# Mutations in an antibody Fv modelled against ribosome-binding factor A

The binder covers a patch of helices and loops on ribosome-binding factor A from Myxococcota. The patch combines exposed backbone, small hydrophobic surfaces and side chains of both charges. All structures and binding effects here are computed predictions, not experimental measurements.

Target sequence: MADVKRSTRVAESLREELASLVSLELGDPRLVGVIIARVDLTDDLRFAKIYIRIMQTTVTEEDQKRALEGLARASGFLRREVTTRLSLRAAPELRFLYDAGQDARQRVEELLHEIDTDQKKKK

Starting Fv: VH: DVQLKQSGPGLVQPSQSLSITCTVSGFLNDKFLLHWVRQSPGKGLEWLGVILGRDRTYYNAAFISRLTISKDNSKSQVFFKMNSLQANDTGIYYCGRWDLDDIHMYWGQGTSVTVSS VL: DIQMTQTTSSLSASLGDRVTISCRASQDIYELLNWYQQKPDGTVKLLIYYADELASGVPSRFSGSGSGTDYSLTISNLEQEDIATYFCQQVFKKQNTFGGGTKLEIK

Co-folded model of the target and the binder:
């Protein structure tokens, strides 16, 4: 297969749009510092697992629960916006999960530059 | 019980800078969001910006060119500095701490600021 | 920016009354709305977050409701200490905006 699957391409676009919405547009204090680390999207594009991290020195289970609750409350908006921005026929269901693996630490460091760039563009 | 105490001058001349220090009871960590809000007769309540852990800041776009928020965790202090004040900057300036653990917002007593002509 | 409108700027009621204060957003804010109480001495505290969640330490006679663009704060069994100005705030967008406030007075 010479090209990336459609679901994989859409998943990366979804990650980028969710990251932009969470870091630049949403004002809920529970979402400050939340990083969209990875998206797993089904081949039919109807269900997405959204893995998050929190940019914070120490992250407890209570911190994880709080961030996930904030995302759940915003999920209707997030589904609507990503559907519109990506021109999807139907909104995927979004399930937010905390990314607890060793790879998550490396991914957070790689994404820090992206967030700093977005904040600098606003200045 | 969380308390925020504000200090700073009440009278500022046009084009001068405003500096306010907000002292928070206890210590500061990554779980507290420190906001600044002002209240003016013409515009009501306006959110000005926030500082959080690792000194990341977000500002209201209308103020970003002249506003700096910083903090010193060892002193439990948050600093507000706004440059180039004009008459329409007259108002009451509040600091606020949003606690992620307790889901509560604690407000300082406010600092009344008058920009004289 | 999202405009938050509290059309009633001042409201008078009697002790024991049930009072409702309205807040309207210029667009859907997905229930991401807070209510604050500002006492006459200028002190401010959070009453309700996310449209209907009661903040810690706030009496149960306060409640919030609404969805879409239309929200309300209700005070049942009004007490003297409830003399204050009440503000709504949307926290949907980074540029948080406040309503103009509703001043509550006792007859």
């Amino acid at each position: 297969m010479a090209d990336v699957k459609r679901s994989t391409r859409v998943a990366e676009s979804l990650r980028e749009e969710l990251a932009s919405l969470v870091s630049l547009e949403l004002g809920d204090p529970r979402l400050v510092g939340v990083i969209i680390a990875r998206v797993d999207l089904t081949d039919d594009l109807r269900f997405a697992k959204i893995y998050i991290r929190i940019m914070q020195t120490t992250v407890t289970e209570e911190d994880q629960k709080r961030a996930l609750e904030g995302l759940a409350r915003a999920s209707g908006f997030l589904r609507r916006e990503v559907t519109t921005r990506l021109s999807l026929r139907a909104a995927p269901e979004l399930r937010f999960l905390y990314d607890a693996g060793q790879d998550a630490r490396q991914r957070v460091e790689e994404l820090l530059h992206e967030i700093d760039t977005d904040q600098k563009k606003k200045k | 019980d969380v308390q925020l105490k504000q200090s700073g001058p009440g009278l500022v001349q046009p084009s001068q800078s405003l500096s306010i220090t907000c002292t928070v009871s206890g210590f500061l960590n990554d779980k507290f969001l420190l906001h600044w809000v002002r209240q003016s007769p013409g515009k009501g309540l306006e959110w000005l910006g926030v500082i959080l852990g690792r000194d990341r800041t977000y500002y209201n776009a209308a103020f970003i060119s002249r506003l700096t928020i910083s903090k010193d965790n060892s002193k439990s202090q948050v600093f507000f500095k706004m440059n180039s004040l004009q008459a329409n900057d007259t108002g009451i300036y509040y600091c606020g701490r949003w606690d992620l653990d307790d889901i509560h917002m604690y407000w300082g007593q406010g600092t009344s600021v008058t920009v004289s002509s | 920016d999202i405009q938050m409108t509290q059309t009633t700027s001042s409201l008078s009621a009697s002790l024991g009354d049930r009072v409702t204060i309205s807040c309207r957003a210029s667009q859907d804010i997905y229930e991401l709305l807070n209510w604050y109480q500002q006492k006459p001495d200028g002190t401010v505290k959070l009453l309700i977050y996310y449209a209907d969640e009661l903040a810690s330490g706030v009496p149960s006679r306060f409640s919030g409701s609404g969805s879409g663009t239309d929200y309300s704060l209700t005070i049942s069994n009004l007490e003297q200490e409830d003399i204050a100005t009440y503000f709504c705030q949307q926290v949907f967008k980074k540029q948080n905006t406040f309503g103009g406030g509703t001043k509550l007075e006792i007859k």

Binder residues carry the prefix H: (heavy chain) or L: (light chain), and target residues have none. Numbering is sequential along each chain, not by an antibody scheme. Each candidate is built on the running best, initially the starting Fv, and compared with it.

## H:Leu100→Val / L:Phe92→Ile

H:Leu100, in CDR-H3, packs against Arg66 and hydrogen-bonds to it through its own backbone. L:Phe92, in CDR-L3, lies against Leu26 and Phe77 and makes a backbone hydrogen bond with Gly27.

Next to the running best, this variant is predicted to bind far worse, and it is dropped. It has no reliably modelled position on the target. Both replacements are smaller and β-branched, which may cost packing or disturb the backbone bonds, but their effects cannot be separated.

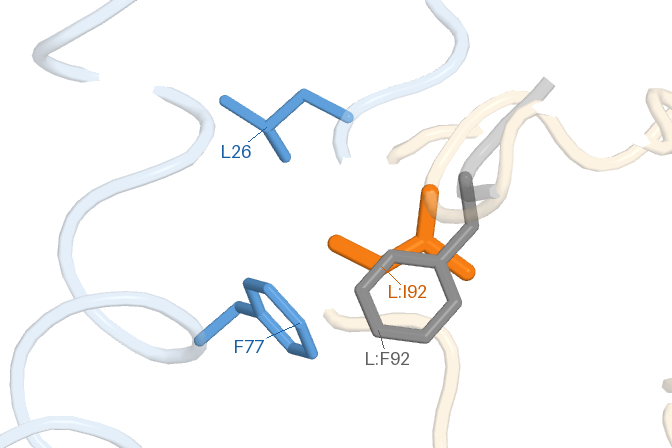
L:Phe92→Ile beside Leu26 and Phe77, with the old side chain in gray, the new one in orange and target residues in blue. These views use one predicted model apiece and draw its polar contacts as dashes; the description keeps to bonds found in a majority of the models.

## H:Leu52→Met / L:Tyr49→Glu

H:Leu52, in CDR-H2, rests on Val32. The framework residue L:Tyr49 only grazes Arg30.

Should this pair be adopted, the target is expected to be held far more weakly, so the running best stands. The binding mode becomes uncertain. A flexible methionine may fit Val32 less well, or losing the tyrosine ring may unsettle neighbouring loops.

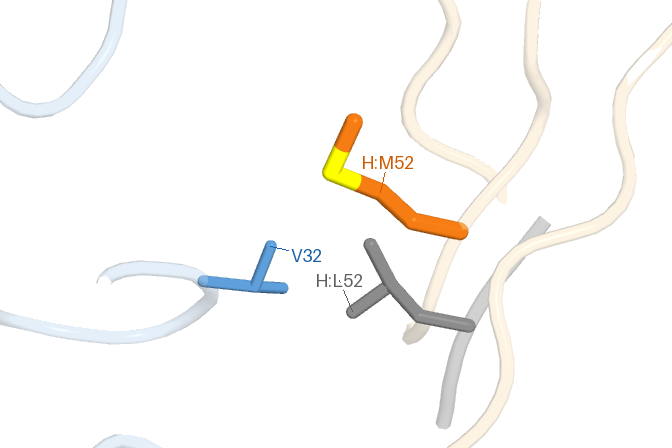
H:Leu52→Met beside Val32.

## L:Lys94→Thr

L:Lys94, in CDR-L3, lies along Leu24, Glu25 and Leu26. It hydrogen-bonds to the backbone of Ser23 and Leu26, and its own backbone pairs with that of Glu25.

Were the binder to take on threonine here, the predicted result would be an improvement in binding. This candidate becomes the running best.

L:Thr94 keeps the backbone pairing and hydrogen-bonds to the main chain of Leu24 and Glu25. H:Tyr58 now bonds to the Ser23 backbone and packs on Leu24, and H:Lys31 gains contact with Gln56, while L:Tyr50 loses its packing on Asp28. The short hydroxyl side chain probably suits the exposed backbone at this helix end and leaves room for H:Tyr58.

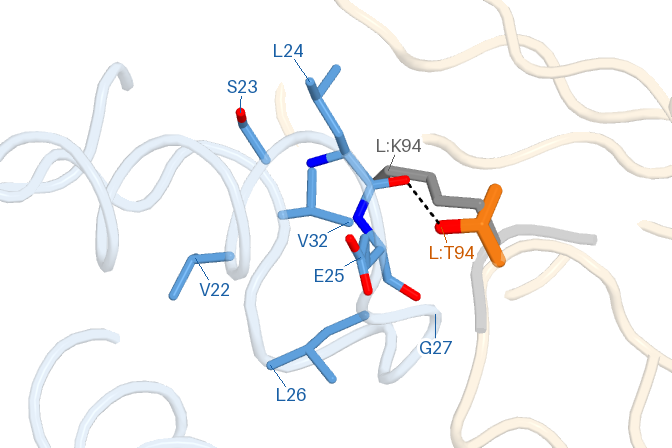
L:Lys94→Thr beside the target stretch from Val22 to Gly27.

## H:Arg54→Val / L:Tyr50→Asp

H:Arg54, in CDR-H2, packs against Met55. L:Tyr50, in CDR-L2, hydrogen-bonds to Asp28 and covers Pro29 and Arg30.

Modelled engagement of the target wanes with this pair, and it is not kept. H:Val54 still touches Met55, while L:Asp50 forms salt bridges with Arg30 and Arg73 and packs on the latter. Such exposed charge pairs may not repay the loss of the ring and its hydrogen bond, although the valine could also contribute.

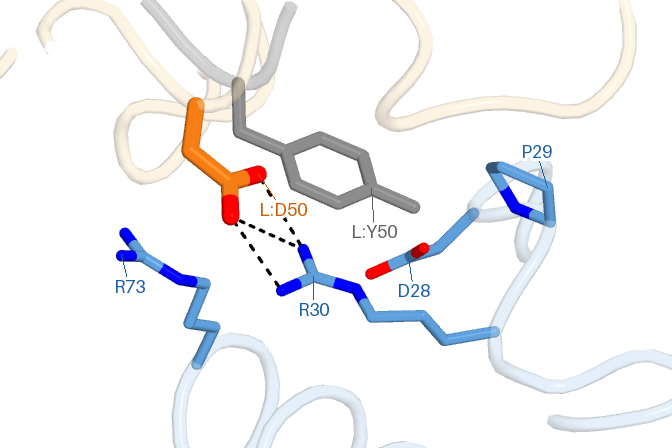
L:Tyr50→Asp among Asp28, Pro29, Arg30 and Arg73.

## L:Leu32→Asn

L:Leu32, in CDR-L1, packs against Asp28 and Arg73.

The asparagine variant is predicted to be strongly affinity-lowering and is discarded. No dependable arrangement of the complex emerges. Although both neighbours are charged, leucine probably packs on their nonpolar portions, a job a shorter, polar amide would do poorly.

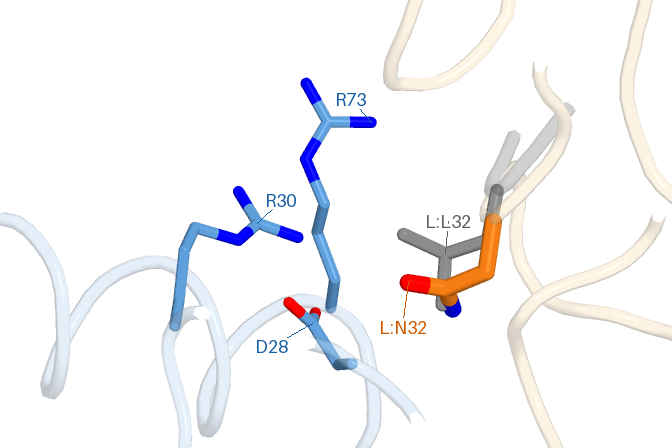
L:Leu32→Asn near Asp28, Arg30 and Arg73.

## H:Lys31→His / H:Ile103→Trp

H:Lys31, in CDR-H1, packs on Gln56 and forms a salt bridge with Asp63, though it also sits near the like charge of Arg66. H:Ile103, in CDR-H3, makes only marginal contact with Arg66.

Next to the running best, this variant binds far worse in the prediction, and neither mutation is retained. Its placement on the target is unresolved. Histidine, shorter and mostly neutral, is unlikely to preserve the salt bridge, and tryptophan may crowd CDR-H3. Either could be responsible.

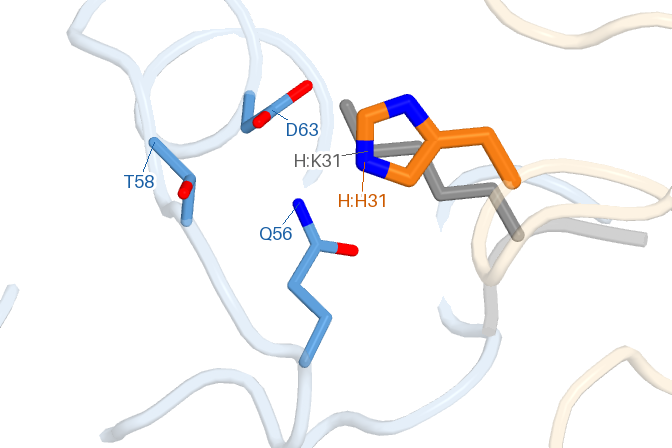
H:Lys31→His near Gln56, Thr58 and Asp63.

## H:Asp30→Arg

H:Asp30, in CDR-H1, packs against Gln56 and hydrogen-bonds to the backbone of Thr57.

Should arginine be adopted, the predicted hold on the target will be far weaker, so aspartate stays. The model cannot place this variant with confidence. A carboxylate can accept a hydrogen bond from a backbone amide and an arginine side chain cannot, which may explain the loss.

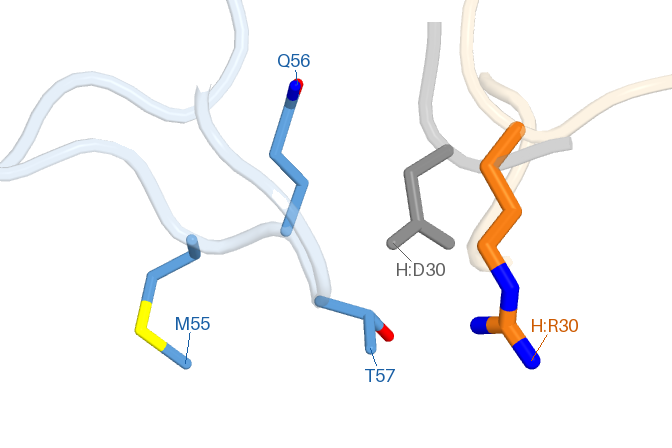
H:Asp30→Arg beside Met55, Gln56 and Thr57.

## H:Tyr58→Arg

H:Tyr58, in CDR-H2, lies against Ser23 and Leu24 and hydrogen-bonds to the Ser23 backbone.

Were the binder to take on arginine here, the computed result would be a large loss of binding, and the candidate is set aside. No trustworthy complex is obtained. Arginine can donate hydrogen bonds, but it probably cannot replace a rigid ring that both packs and positions a hydroxyl.

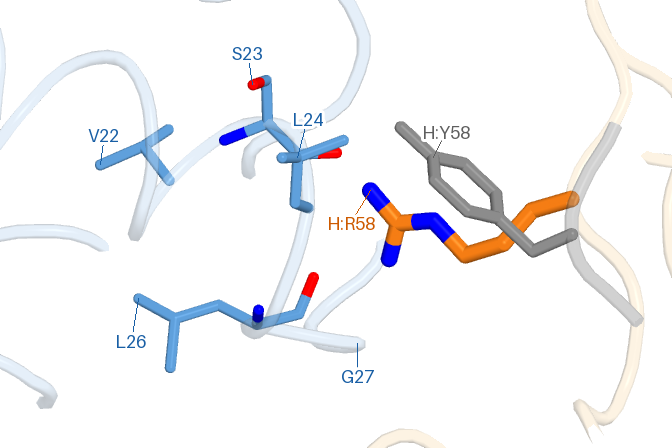
H:Tyr58→Arg, laid onto the earlier design's pose, near Ser23, Leu24 and Leu26.

## H:Asp30→Glu / L:Asn96→Arg

H:Asp30 contacts Gln56 and the Thr57 backbone, while L:Asn96, in CDR-L3, has no stable contact with the target.

Predicted engagement of the target intensifies, and both mutations enter the running best. H:Glu30 keeps the aspartate's contacts and adds packing and a further hydrogen bond with Thr57. L:Arg96 packs on Gly27 and hydrogen-bonds to its backbone, while H:Leu33 loses contact with Pro29. Extra reach plausibly helps at both sites, but this candidate cannot apportion the gain.

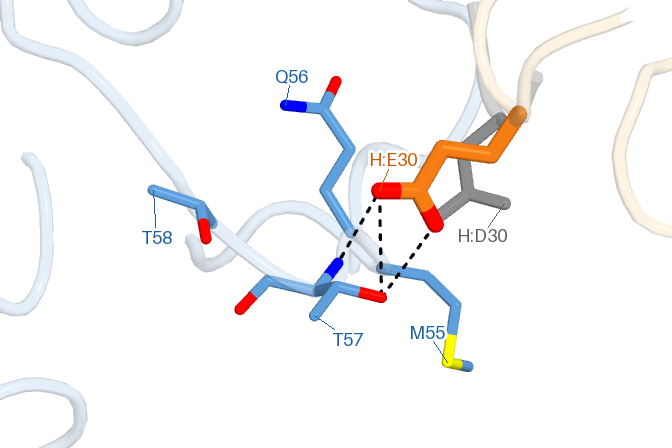
H:Asp30→Glu beside Met55, Gln56, Thr57 and Thr58.

## L:Arg96→Thr

L:Arg96 lies against Gly27 and bonds to its main chain.

The threonine variant is predicted to be affinity-lowering, so arginine remains. Like the original asparagine, L:Thr96 makes no lasting target contact. Packing is also lost between H:Tyr58 and Ser23 and between L:Tyr50 and Pro29. This single change supports a contribution from the arginine, probably because it is long enough to reach the glycine backbone.

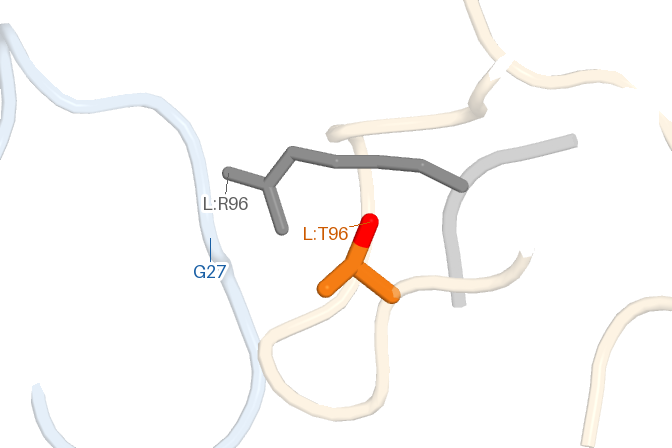
L:Arg96→Thr near Gly27.

## H:Lys31→Leu

H:Lys31 still packs on Gln56 and pairs with Asp63, close to Arg66.

Next to the running best, the leucine variant is predicted to bind far worse and is not carried forward. H:Leu31 packs on Val32 and Gln56, and H:Leu33 regains Pro29, but the salt bridge disappears and H:Tyr58 loses its packing on Ser23. The Asp63 pairing appears to outweigh both the added hydrophobic contact and any relief of repulsion from Arg66. That reading also fits the earlier histidine candidate.

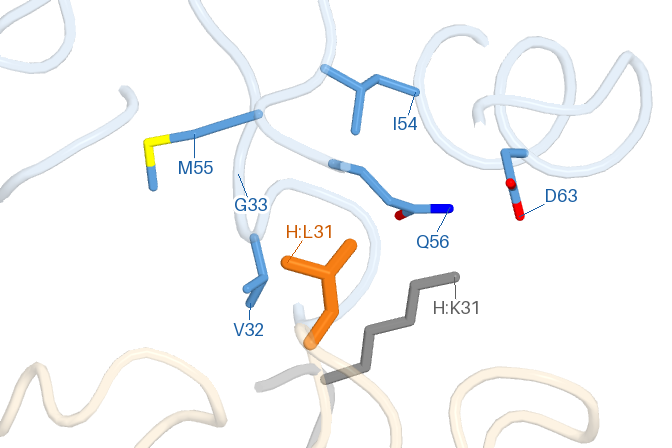
H:Lys31→Leu near Val32, Met55, Gln56 and Asp63.

## H:Ile103→Asp

In the running best, H:Ile103 has no consistent contact with the target.

Should aspartate be adopted, the target is expected to be held more tightly, and this candidate becomes the running best. H:Asp103 has no consistent contact either, so the contacts do not explain the gain. Longer-range attraction to Arg66 or an effect on CDR-H3 shape is possible but unproven.

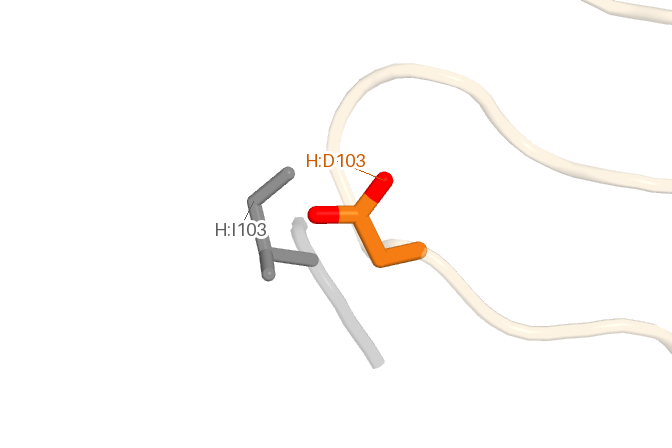
H:Ile103→Asp, with no target residue close enough to be drawn.

## L:Val91→Ser

L:Val91, in CDR-L3, forms a backbone-to-backbone hydrogen bond with Asp28.

Were the binder to take on serine, the prediction is essentially no change in binding, and valine is kept. L:Ser91 makes the same bond, and H:Lys31 is no longer close to Arg66. A contact made through the main chain probably explains why either small side chain serves.

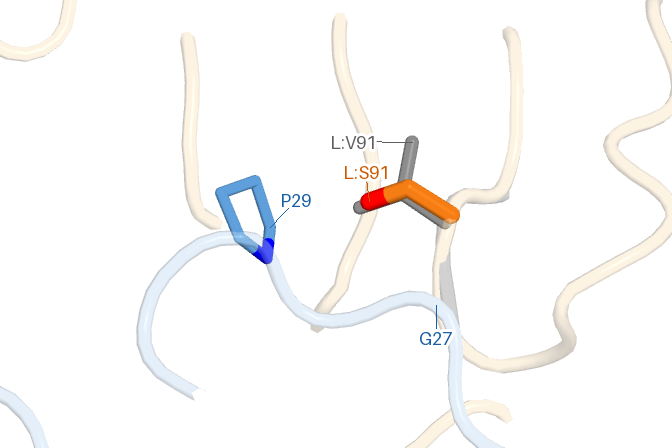
L:Val91→Ser near Gly27 and Pro29.

## H:Arg54→Ala

H:Arg54 has Met55 as its only packing partner.

Modelled engagement of the target persists about unchanged, and the running best keeps arginine. H:Ala54 scarcely reaches Met55, so this contact seems to contribute little. That points toward L:Tyr50→Asp as the cause of the earlier paired loss, although valine at H:54 was never tested alone.

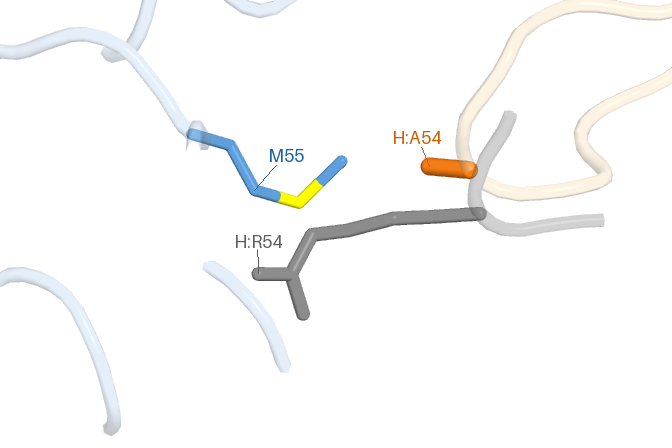
H:Arg54→Ala beside Met55.

## The final design

The best design overall carries H:Asp30→Glu / H:Ile103→Asp / L:Lys94→Thr / L:Asn96→Arg. It is predicted to bind far better than the starting Fv, with a confidently modelled interface.

Final Fv: VH: DVQLKQSGPGLVQPSQSLSITCTVSGFLNEKFLLHWVRQSPGKGLEWLGVILGRDRTYYNAAFISRLTISKDNSKSQVFFKMNSLQANDTGIYYCGRWDLDDDHMYWGQGTSVTVSS VL: DIQMTQTTSSLSASLGDRVTISCRASQDIYELLNWYQQKPDGTVKLLIYYADELASGVPSRFSGSGSGTDYSLTISNLEQEDIATYFCQQVFKTQRTFGGGTKLEIK

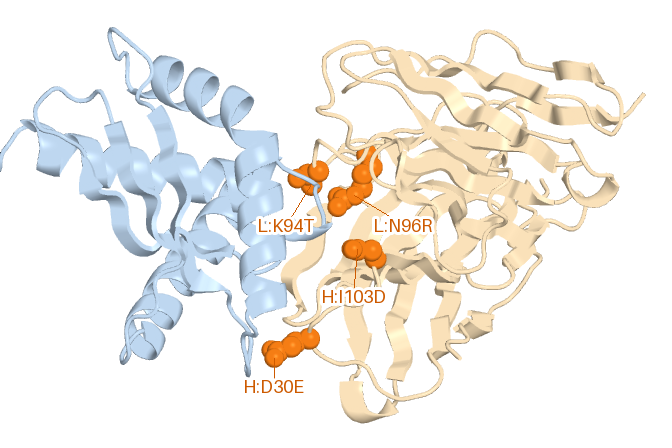
The final complex, with the target in pale blue, the binder in pale orange and side chains that differ from the start as orange spheres.

## What the predictions favor

Along Ser23 to Asp28, the predictions favor hydrogen bonds to the target backbone. The preferred partners are a short hydroxyl side chain at L:94, a long donor such as arginine at L:96 and tyrosine at H:58, supported by main-chain bonds from L:91 and L:92. At the Gln56–Thr57 loop and nearby Asp63, they favor an acidic residue at H:30 and lysine at H:31.

Nonpolar packing matters even beside charged target residues, most clearly for L:Leu32 against Asp28 and Arg73. L:Tyr50, L:Phe92, H:Leu52 and H:Leu100 also seem worth keeping, though each was changed only as part of a pair. Aspartate is favored over isoleucine at H:103 without direct contact, while H:54 tolerates alanine and L:91 serine.

The changes to avoid are arginine at H:30 or H:58, removing the positive charge at H:31, shortening L:96 and putting a polar amide at L:32. New salt bridges or hydrophobic contacts do not ensure better predicted binding when they displace a well-placed interaction.